Engineer: The surface this nanobody covers is a stretch of helices where arginines and glutamates lie beside hydrophobic side chains. It belongs to A-type ATP synthase subunit D from unclassified Theionarchaea.

The target sequence is: MAKVNATRMELLKLRKRVKLAKRGHKLLKDKRDELMKQFLSLIHKNRELREEIEREIVAVYQNFMAARALMSPEMLEEALMLPKTTLKVDISTSLIMSVQVPKIEVEQQGDGFISYGLYEIPSALDQSLEALSVLMPKLIRLAEMEKSLELLALEIEKTRRRVNALEYVLIPELETTARFIEMKLDEMERSSLTTLMSIMGKLREK

The starting binder is: QVQLVESGGGLVQVGGSLRLSCVVSGSISGPYDMGWYRQAPGKRREMVADILFSGSTDYAGSVKGRFTISRDNAKKTSYLQMNNVKPEDTGVYYCRLLGDGDYWGQGTQVTVSS

Backbone model:
């Protein structure tokens, strides 16, 4: 808003900047709204998966507690010491609305939960470990989803600040400067007309 | 469904302090930001302060150092602490919530007298 020359060319340039800023403002508002839409869709999917996991983990917990009641701490520790199953986790990135989010690929290798010393192991431990092996990929999927939500929330935040900056700072400053230049140009025109009328009046007196 | 109720407005002397509150009722999906805006008679509505879901804050230059925005997520409430108020702070103060939608309160009048 500071020092500007009050010319018609500067007014035209400034009006073009206002128009461009308003277009950018609309585009950012549309991006904000679409990001929020994608975020809410993922939130609903995350909630569904979380509820599914919460129902399934009850069985894991109940069977594990039953196994603990039937086993000495030493027997339980020995049964779990070297699992036959490992999880291979590959982390890469994918895009949601130009936001880089994690893509986690899980490969389960081996028999999962079974280890040496299977005789004298309560079936409750086997059932708990089997349920856990089914649940583990879902837990990893949940973690992937939750990180994606976090990253989308950060992009939504950035976009909202940009919309606010345009709406409450840049566009008002440009509009105020344009109005100032318009007023100065109008005053200059009126002053010029008044001078011309005075000159014309003096010329007609003789 | 979603309603914002401002309180704490009124008359305050120059250099004094005032605390505005905004309570959110209803359900909001996803992250939401809260903010305070004001409008003096004959002027455009302007941003005073906002506080994002992350806790990050931003202030208008005219109030920076004098006003403090905060929020209590458990109570779904935003606060604007106005210290060392000036005559130019006079206006209607609006609470804004930007989340799954864009919500505004009815406004509360703040008048700074000398």
């Amino acid at each position: 808003m500071a020092k500007v020359n009050a010319t018609r060319m500067e007014l035209l340039k400034l009006r073009k900047r206002v128009k461009l800023a308003k277009r950018g403002h609309k585009l950012l508002k549309d991006k904000r709204d679409e990001l929020m839409k994608q975020f809410l869709s993922l939130i609903h999917k995350n909630r569904e998966l979380r509820e599914e996991i919460e129902r399934e983990i009850v069985a894991v917990y109940q069977n594990f507690m039953a196994a603990r009641a039937l086993m000495s701490p030493e027997m339980l520790e020995e049964a779990l010491m070297l699992p036959k199953t490992t999880l291979k986790v590959d982390i890469s990135t994918s895009l949601i609305m130009s936001v880089q989010v994690p893509k986690i690929e899980v490969e389960q290798q081996g028999d999962g939960f079974i280890s040496y010393g299977l005789y004298e192991i309560p079936s409750a431990l086997d059932q708990s470990l089997e349920a856990l092996s089914v649940l583990m990929p879902k837990l990893i999927r949940l973690a992937e989803m939750e990180k994606s939500l976090e990253l989308l929330a950060l992009e939504i935040e950035k976009t909202r600040r940009r919309v606010n900056a345009l709406e409450y700072v840049l566009i008002p400053e440009l509009e105020t400067t344009a109005r100032f230049i318009e007023m100065k140009l109008d005053e200059m025109e009126r002053s010029s007309l008044t001078t011309l009328m005075s000159i014309m009046g003096k010329l007609r007196e003789k | 469904q979603v309603q914002l109720v401002e309180s704490g407005g009124g008359l305050v002397q120059v250099g004094g302090s005032l605390r505005l509150s905004c309570v959110v009722s209803g359900s909001i999906s996803g992250p939401y930001d809260m903010g305070w805006y004001r409008q003096a008679p004959g002027k455009r509505r302007e941003m005073v302060a906002d506080i994002l879901f992350s806790g990050s804050t931003d202030y208008a230059g005219s109030v920076k150092g004098r006003f403090t925005i905060s929020r209590d997520n458990a109570k779904k409430t935003s606060y604007l602490q106005m210290n060392n108020v000036k005559p130019e702070d006079t206006g209607v103060y609006y609470c804004r919530l930007l989340g799954d939608g864009d919500y505004w309160g009815q406004g509360t009048q703040v008048t700074v007298s000398s």

How do they meet?

Analyst: Every structure and binding effect here is computed rather than measured. Numbering runs sequentially along each chain, with no antibody scheme. In the binder's CDR1, P31 rests on target M36 and F39, and D33 pairs with target R160. CDR2 faces target E157 and R161, while CDR3 lies against target R32 and R160. The framework covers target Y168, P172 and E175.

Engineer: Each candidate is compared with the parent sequence, the best design so far. What does S56T in CDR2 do?

Analyst: Predicted affinity falls. Binder S56 hydrogen-bonds to target R161. Threonine keeps the hydroxyl but adds a methyl group, which may make that bond harder to orient. The candidate has no reliable pose, so its contacts are unknown.

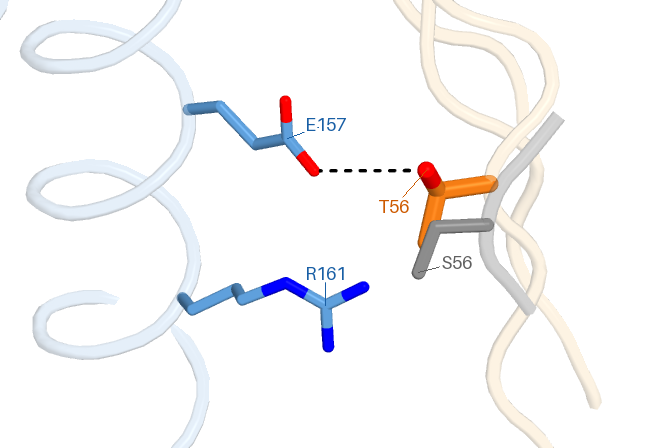
S56T near target E157 and R161, with the old side chain gray, the new one orange and target residues blue. Throughout, dashed lines are the polar contacts of just the one model drawn; only those that persist from model to model count as bonds in the text.

Engineer: And D33Q in CDR1?

Analyst: It is predicted to weaken binding greatly. The aspartate lies against target R160 and forms a salt bridge with it. Glutamine can hydrogen-bond, but it is longer and neutral, so the lost charge pairing is a likely cause. No dependable pose emerges.

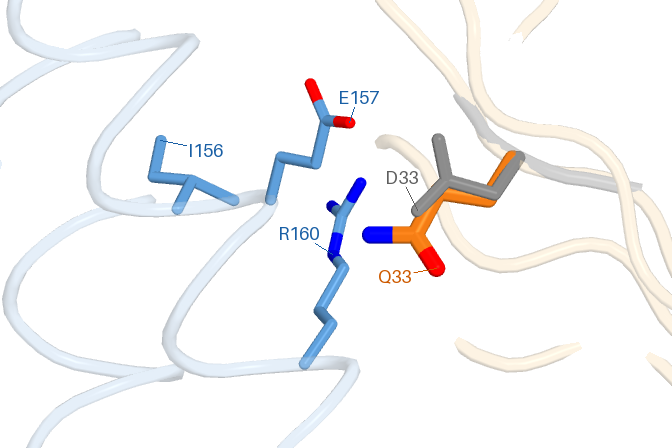
D33Q overlaid on the parent pose, with target I156, E157 and R160.

Engineer: How does S29D/D100E fare?

Analyst: That candidate is inferior by the score. Binder S29 in CDR1 and D100 in CDR3 both just graze target L40. A leucine offers carboxylates no partner, which might matter, but the new placement is uncertain and neither mutation can be singled out.

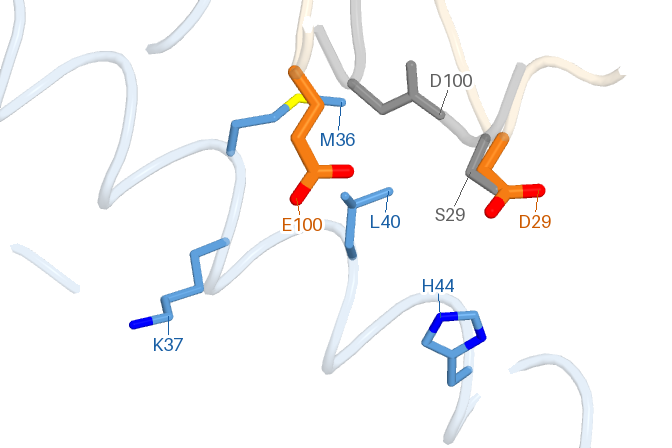
S29D/D100E overlaid on the parent pose, with target M36, K37, L40 and H44.

Engineer: What about L98K/D100N, both in CDR3?

Analyst: Predicted affinity decreases sharply. Binder L98 nestles against target R32 and R160, whereas D100 only skims target L40. Arginine has a hydrocarbon stem that leucine can lean on, and lysine would bring a positive charge between those positive side chains. Repulsion is plausible, though the mutations come together and yield no trustworthy pose.

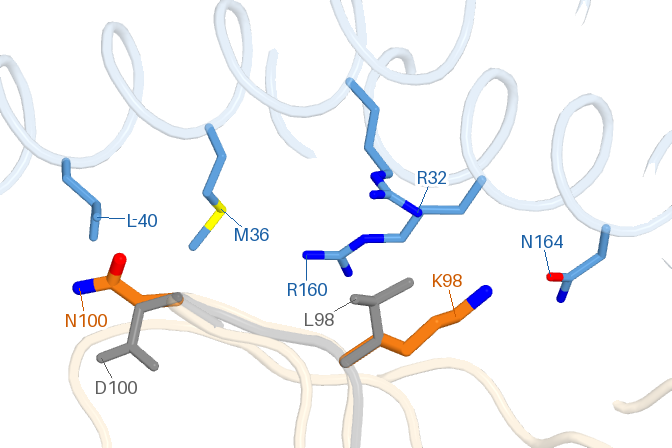
L98K/D100N overlaid on the parent pose, with target R32, M36, L40, R160 and N164.

Engineer: What happens with P31W/T57D?

Analyst: The pair is predicted to weaken binding. Binder P31 fits against the hydrophobic target residues M36 and F39, and T57 in CDR2 brushes target R161. Tryptophan is hydrophobic too, but it may be too bulky, and it removes proline's restraint on the loop. With no settled pose, the aspartate's share stays open.

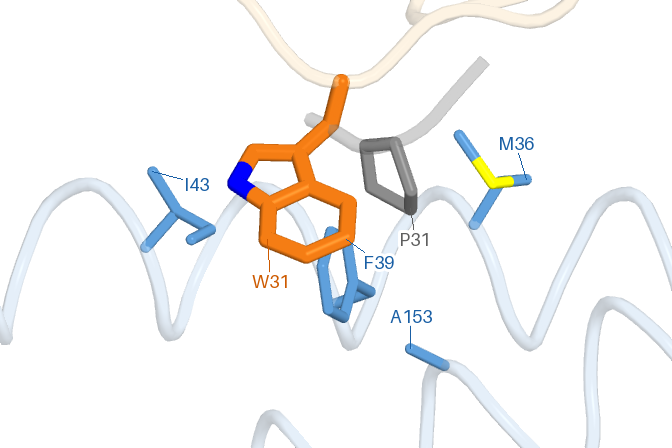
P31W near target M36, F39, I43 and A153.

Engineer: Back at binder position 56, what does S56Y give?

Analyst: Predicted affinity decreases. Tyrosine carries its hydroxyl much farther from the backbone, probably beyond where serine bonds to target R161, although this candidate cannot be placed reliably. Together with threonine, it suggests that a small, unbranched side chain suits the spot.

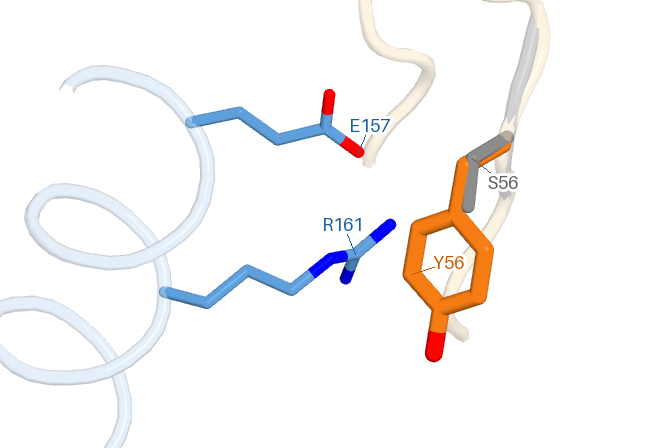
S56Y overlaid on the parent pose, with target E157 and R161.

Engineer: And L52I in CDR2?

Analyst: It is far inferior by the score. Binder L52 sits against target E157 and R161. Isoleucine has the same size but branches right next to the backbone, which could crowd the loop or its partners. That is an inference, since no convincing pose is available.

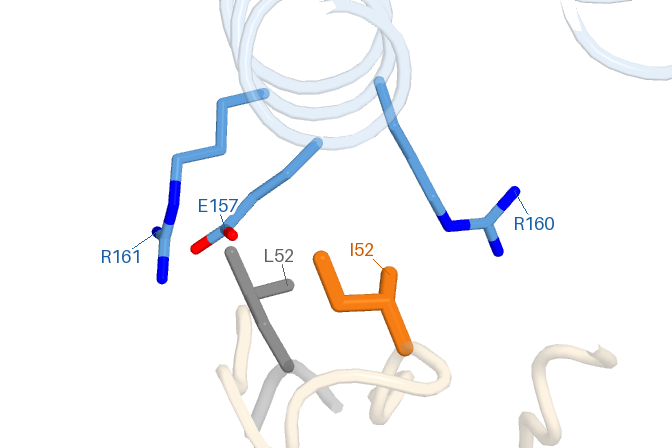
L52I near target E157, R160 and R161.

Engineer: What does D50W do in the same loop?

Analyst: Predicted affinity falls steeply. The aspartate makes a salt bridge with target R161. Tryptophan removes the charge and inserts a large ring, and without a clear pose those effects cannot be separated. The starting binder is still the parent sequence.

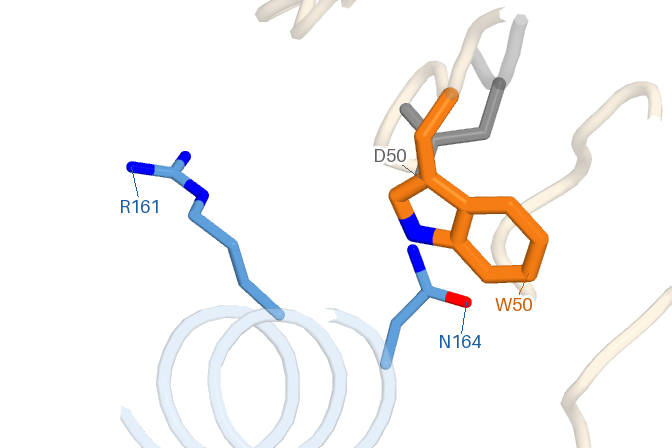
D50W near target R161 and N164.

Engineer: How about D58E/D100S?

Analyst: Predicted affinity rises, and this candidate becomes the parent sequence. Binder D58 in CDR2 has a salt bridge with target R161, while the longer E58 only grazes that arginine here. D100 brushes target L40, and S100 has no consistent target contact. These contacts do not explain the gain. Shedding a charge near a leucine might help, but neither mutation is isolated.

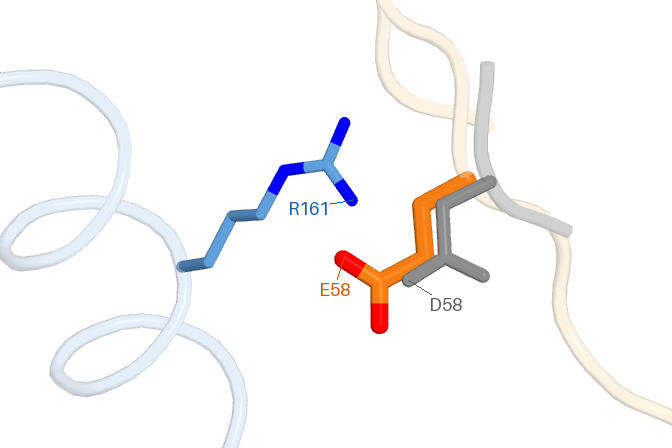
D58E beside target R161.

Engineer: On that parent sequence, what does D33L/S54D do?

Analyst: It is predicted to weaken binding severely. Leucine cannot keep the salt bridge from binder D33 to target R160. Binder S54 in CDR2 hydrogen-bonds to target E157, and aspartate would set one negative charge against another. Either could hurt, and the candidate's placement is unresolved.

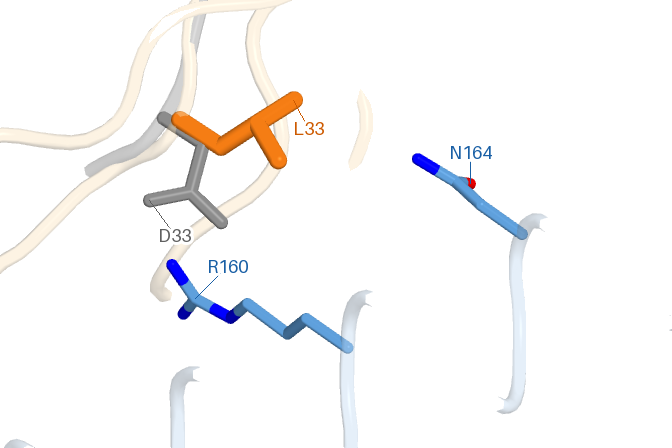
D33L overlaid on the parent pose, with target R160 and N164.

Engineer: And Y32W in CDR1?

Analyst: It is superior by the score and is carried forward. Tyrosine and tryptophan alike make only glancing contact with target R160. The difference appears nearby, where binder P31 and G99 gain backbone hydrogen bonds to that arginine. The larger ring may act indirectly, settling CDR1 and CDR3 so that their backbones meet it.

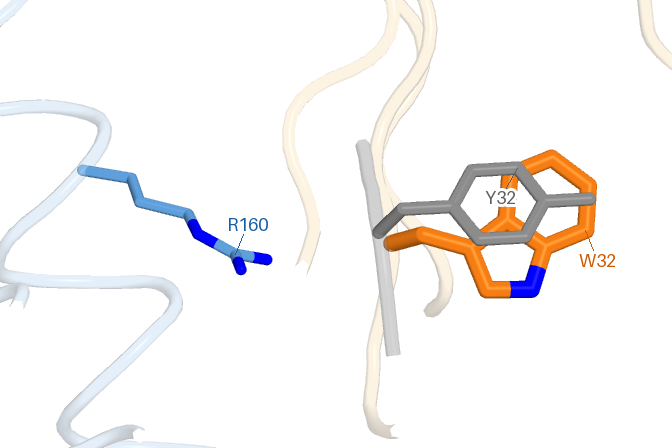
Y32W beside target R160.

Engineer: What about its neighbor, with P31E?

Analyst: There is a large decrease in predicted affinity. Binder P31 now combines hydrophobic contact at target M36 and F39 with a backbone hydrogen bond to target R160. Glutamate gives no credible pose. It would put a charge on a greasy patch and loosen the loop, so proline's compact, rigid ring probably matters.

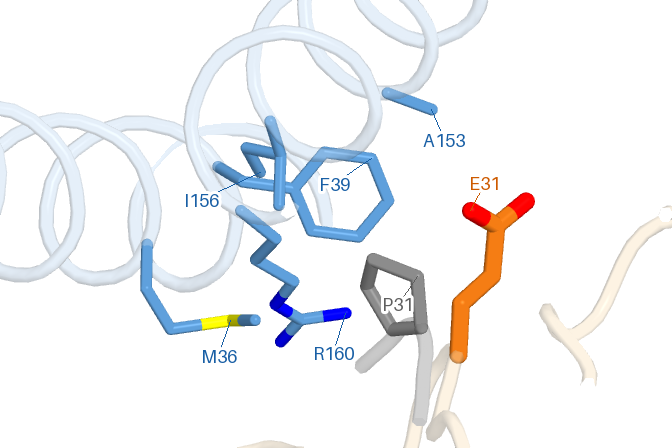
P31E overlaid on the parent pose, with target M36, F39, A153, I156 and R160.

Engineer: How does L52K fare?

Analyst: By the score it is far inferior. Leucine lies against both target E157 and R161. Lysine could in principle pair with the glutamate, but its long, positive side chain would also approach the arginine. Repulsion or crowding may dominate, though the pose is too uncertain to tell.

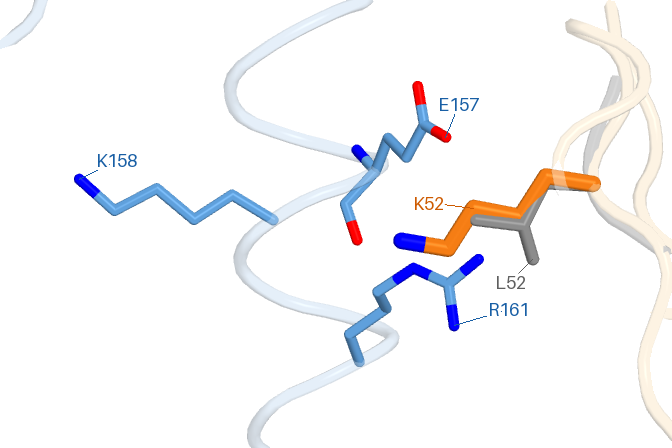
L52K overlaid on the parent pose, with target E157, K158 and R161.

Engineer: And L52S?

Analyst: This mutation is predicted to strengthen binding, and it joins the parent sequence. Serine stays against target E157 and adds a hydrogen bond to it, which leucine cannot offer. Leucine's contact with target R161 goes, as does the salt bridge from binder D50 to that arginine. A small hydrogen-bond donor may fit where isoleucine's branching and lysine's length and charge do not. Since the D50 bridge appears dispensable here, bulk may also be part of the trouble with D50W.

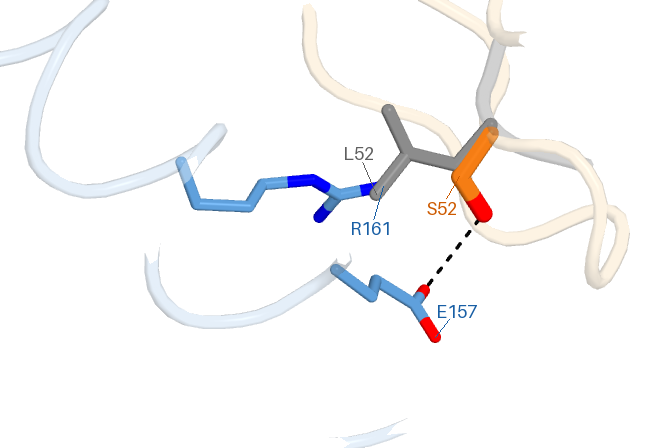
L52S near target E157 and R161.

Engineer: What does T57I do?

Analyst: Predicted affinity is essentially unchanged, so the parent sequence keeps threonine. Both side chains merely skim target R161. The salt bridge from binder D50 to that arginine returns without an evident benefit, another hint that it is not decisive.

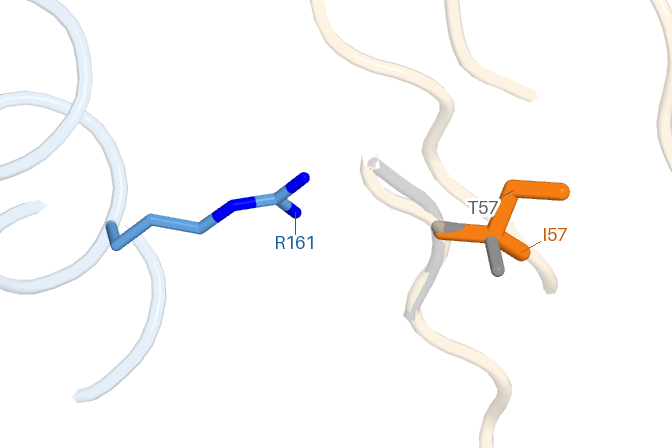
T57I beside target R161.

Engineer: And D33L on its own?

Analyst: Predicted affinity falls sharply. Leucine might preserve some nonpolar contact with target R160, but it cannot replace aspartate's salt bridge, and no reliable pose results. The mutation is thus damaging without S54D. Because polar glutamine and nonpolar leucine both fare badly, the negative charge is probably what this position needs.

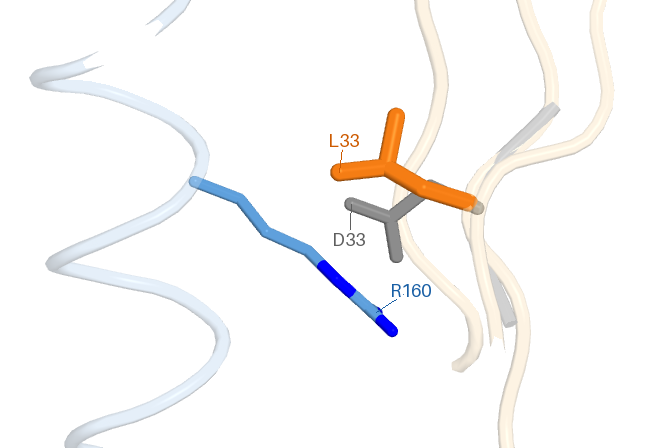
D33L overlaid on the parent pose, with target R160.

Engineer: Which design is best overall?

Analyst: The one carrying Y32W/L52S/D58E/D100S: QVQLVESGGGLVQVGGSLRLSCVVSGSISGPWDMGWYRQAPGKRREMVADISFSGSTEYAGSVKGRFTISRDNAKKTSYLQMNNVKPEDTGVYYCRLLGSGDYWGQGTQVTVSS

It is far superior to the start by the score, and its predicted interface is moderately confident. In this model, binder E58 does lie against target R161 and form a salt bridge, despite only grazing it when first introduced.

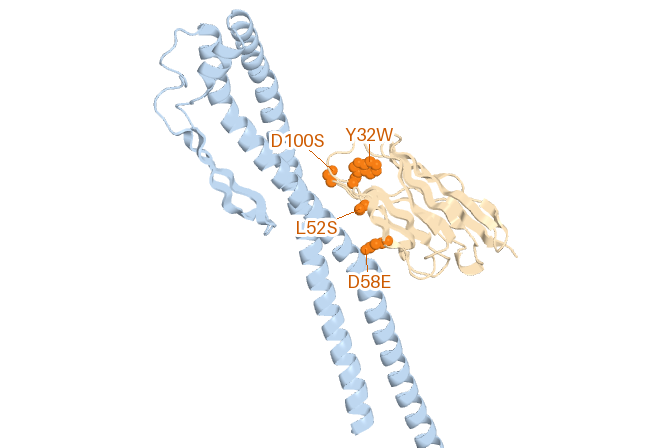
The whole final complex, with the target pale blue, the binder pale orange and side chains that differ from the start as orange spheres.

Engineer: So what does this target want from a binder?

Analyst: The predictions favor a binder built around target R160, R161 and E157. For R160, that means aspartate at binder position 33, leucine at 98, and backbone hydrogen bonds from P31 and G99, which appear with tryptophan at 32. For R161, it means serine at binder position 56, with an acidic side chain at 58. For E157, small hydroxyl donors at binder positions 52 and 54 are favored, with F53 resting alongside.

Nonpolar contacts complete the modelled interface. Binder P31 covers target M36, F39 and I156, and framework Y37 and M47 cover target Y168, while binder R44 adds a salt bridge to target E175. No candidate varies those framework positions, so their importance is untested.

The predictions argue against removing the charge at binder position 33, putting glutamate at 31 or tryptophan at 50, enlarging 56, or using isoleucine or lysine at 52. Tryptophan at 31, aspartate at 54 and lysine at 98 also look unfavorable, though that evidence comes only from paired mutations.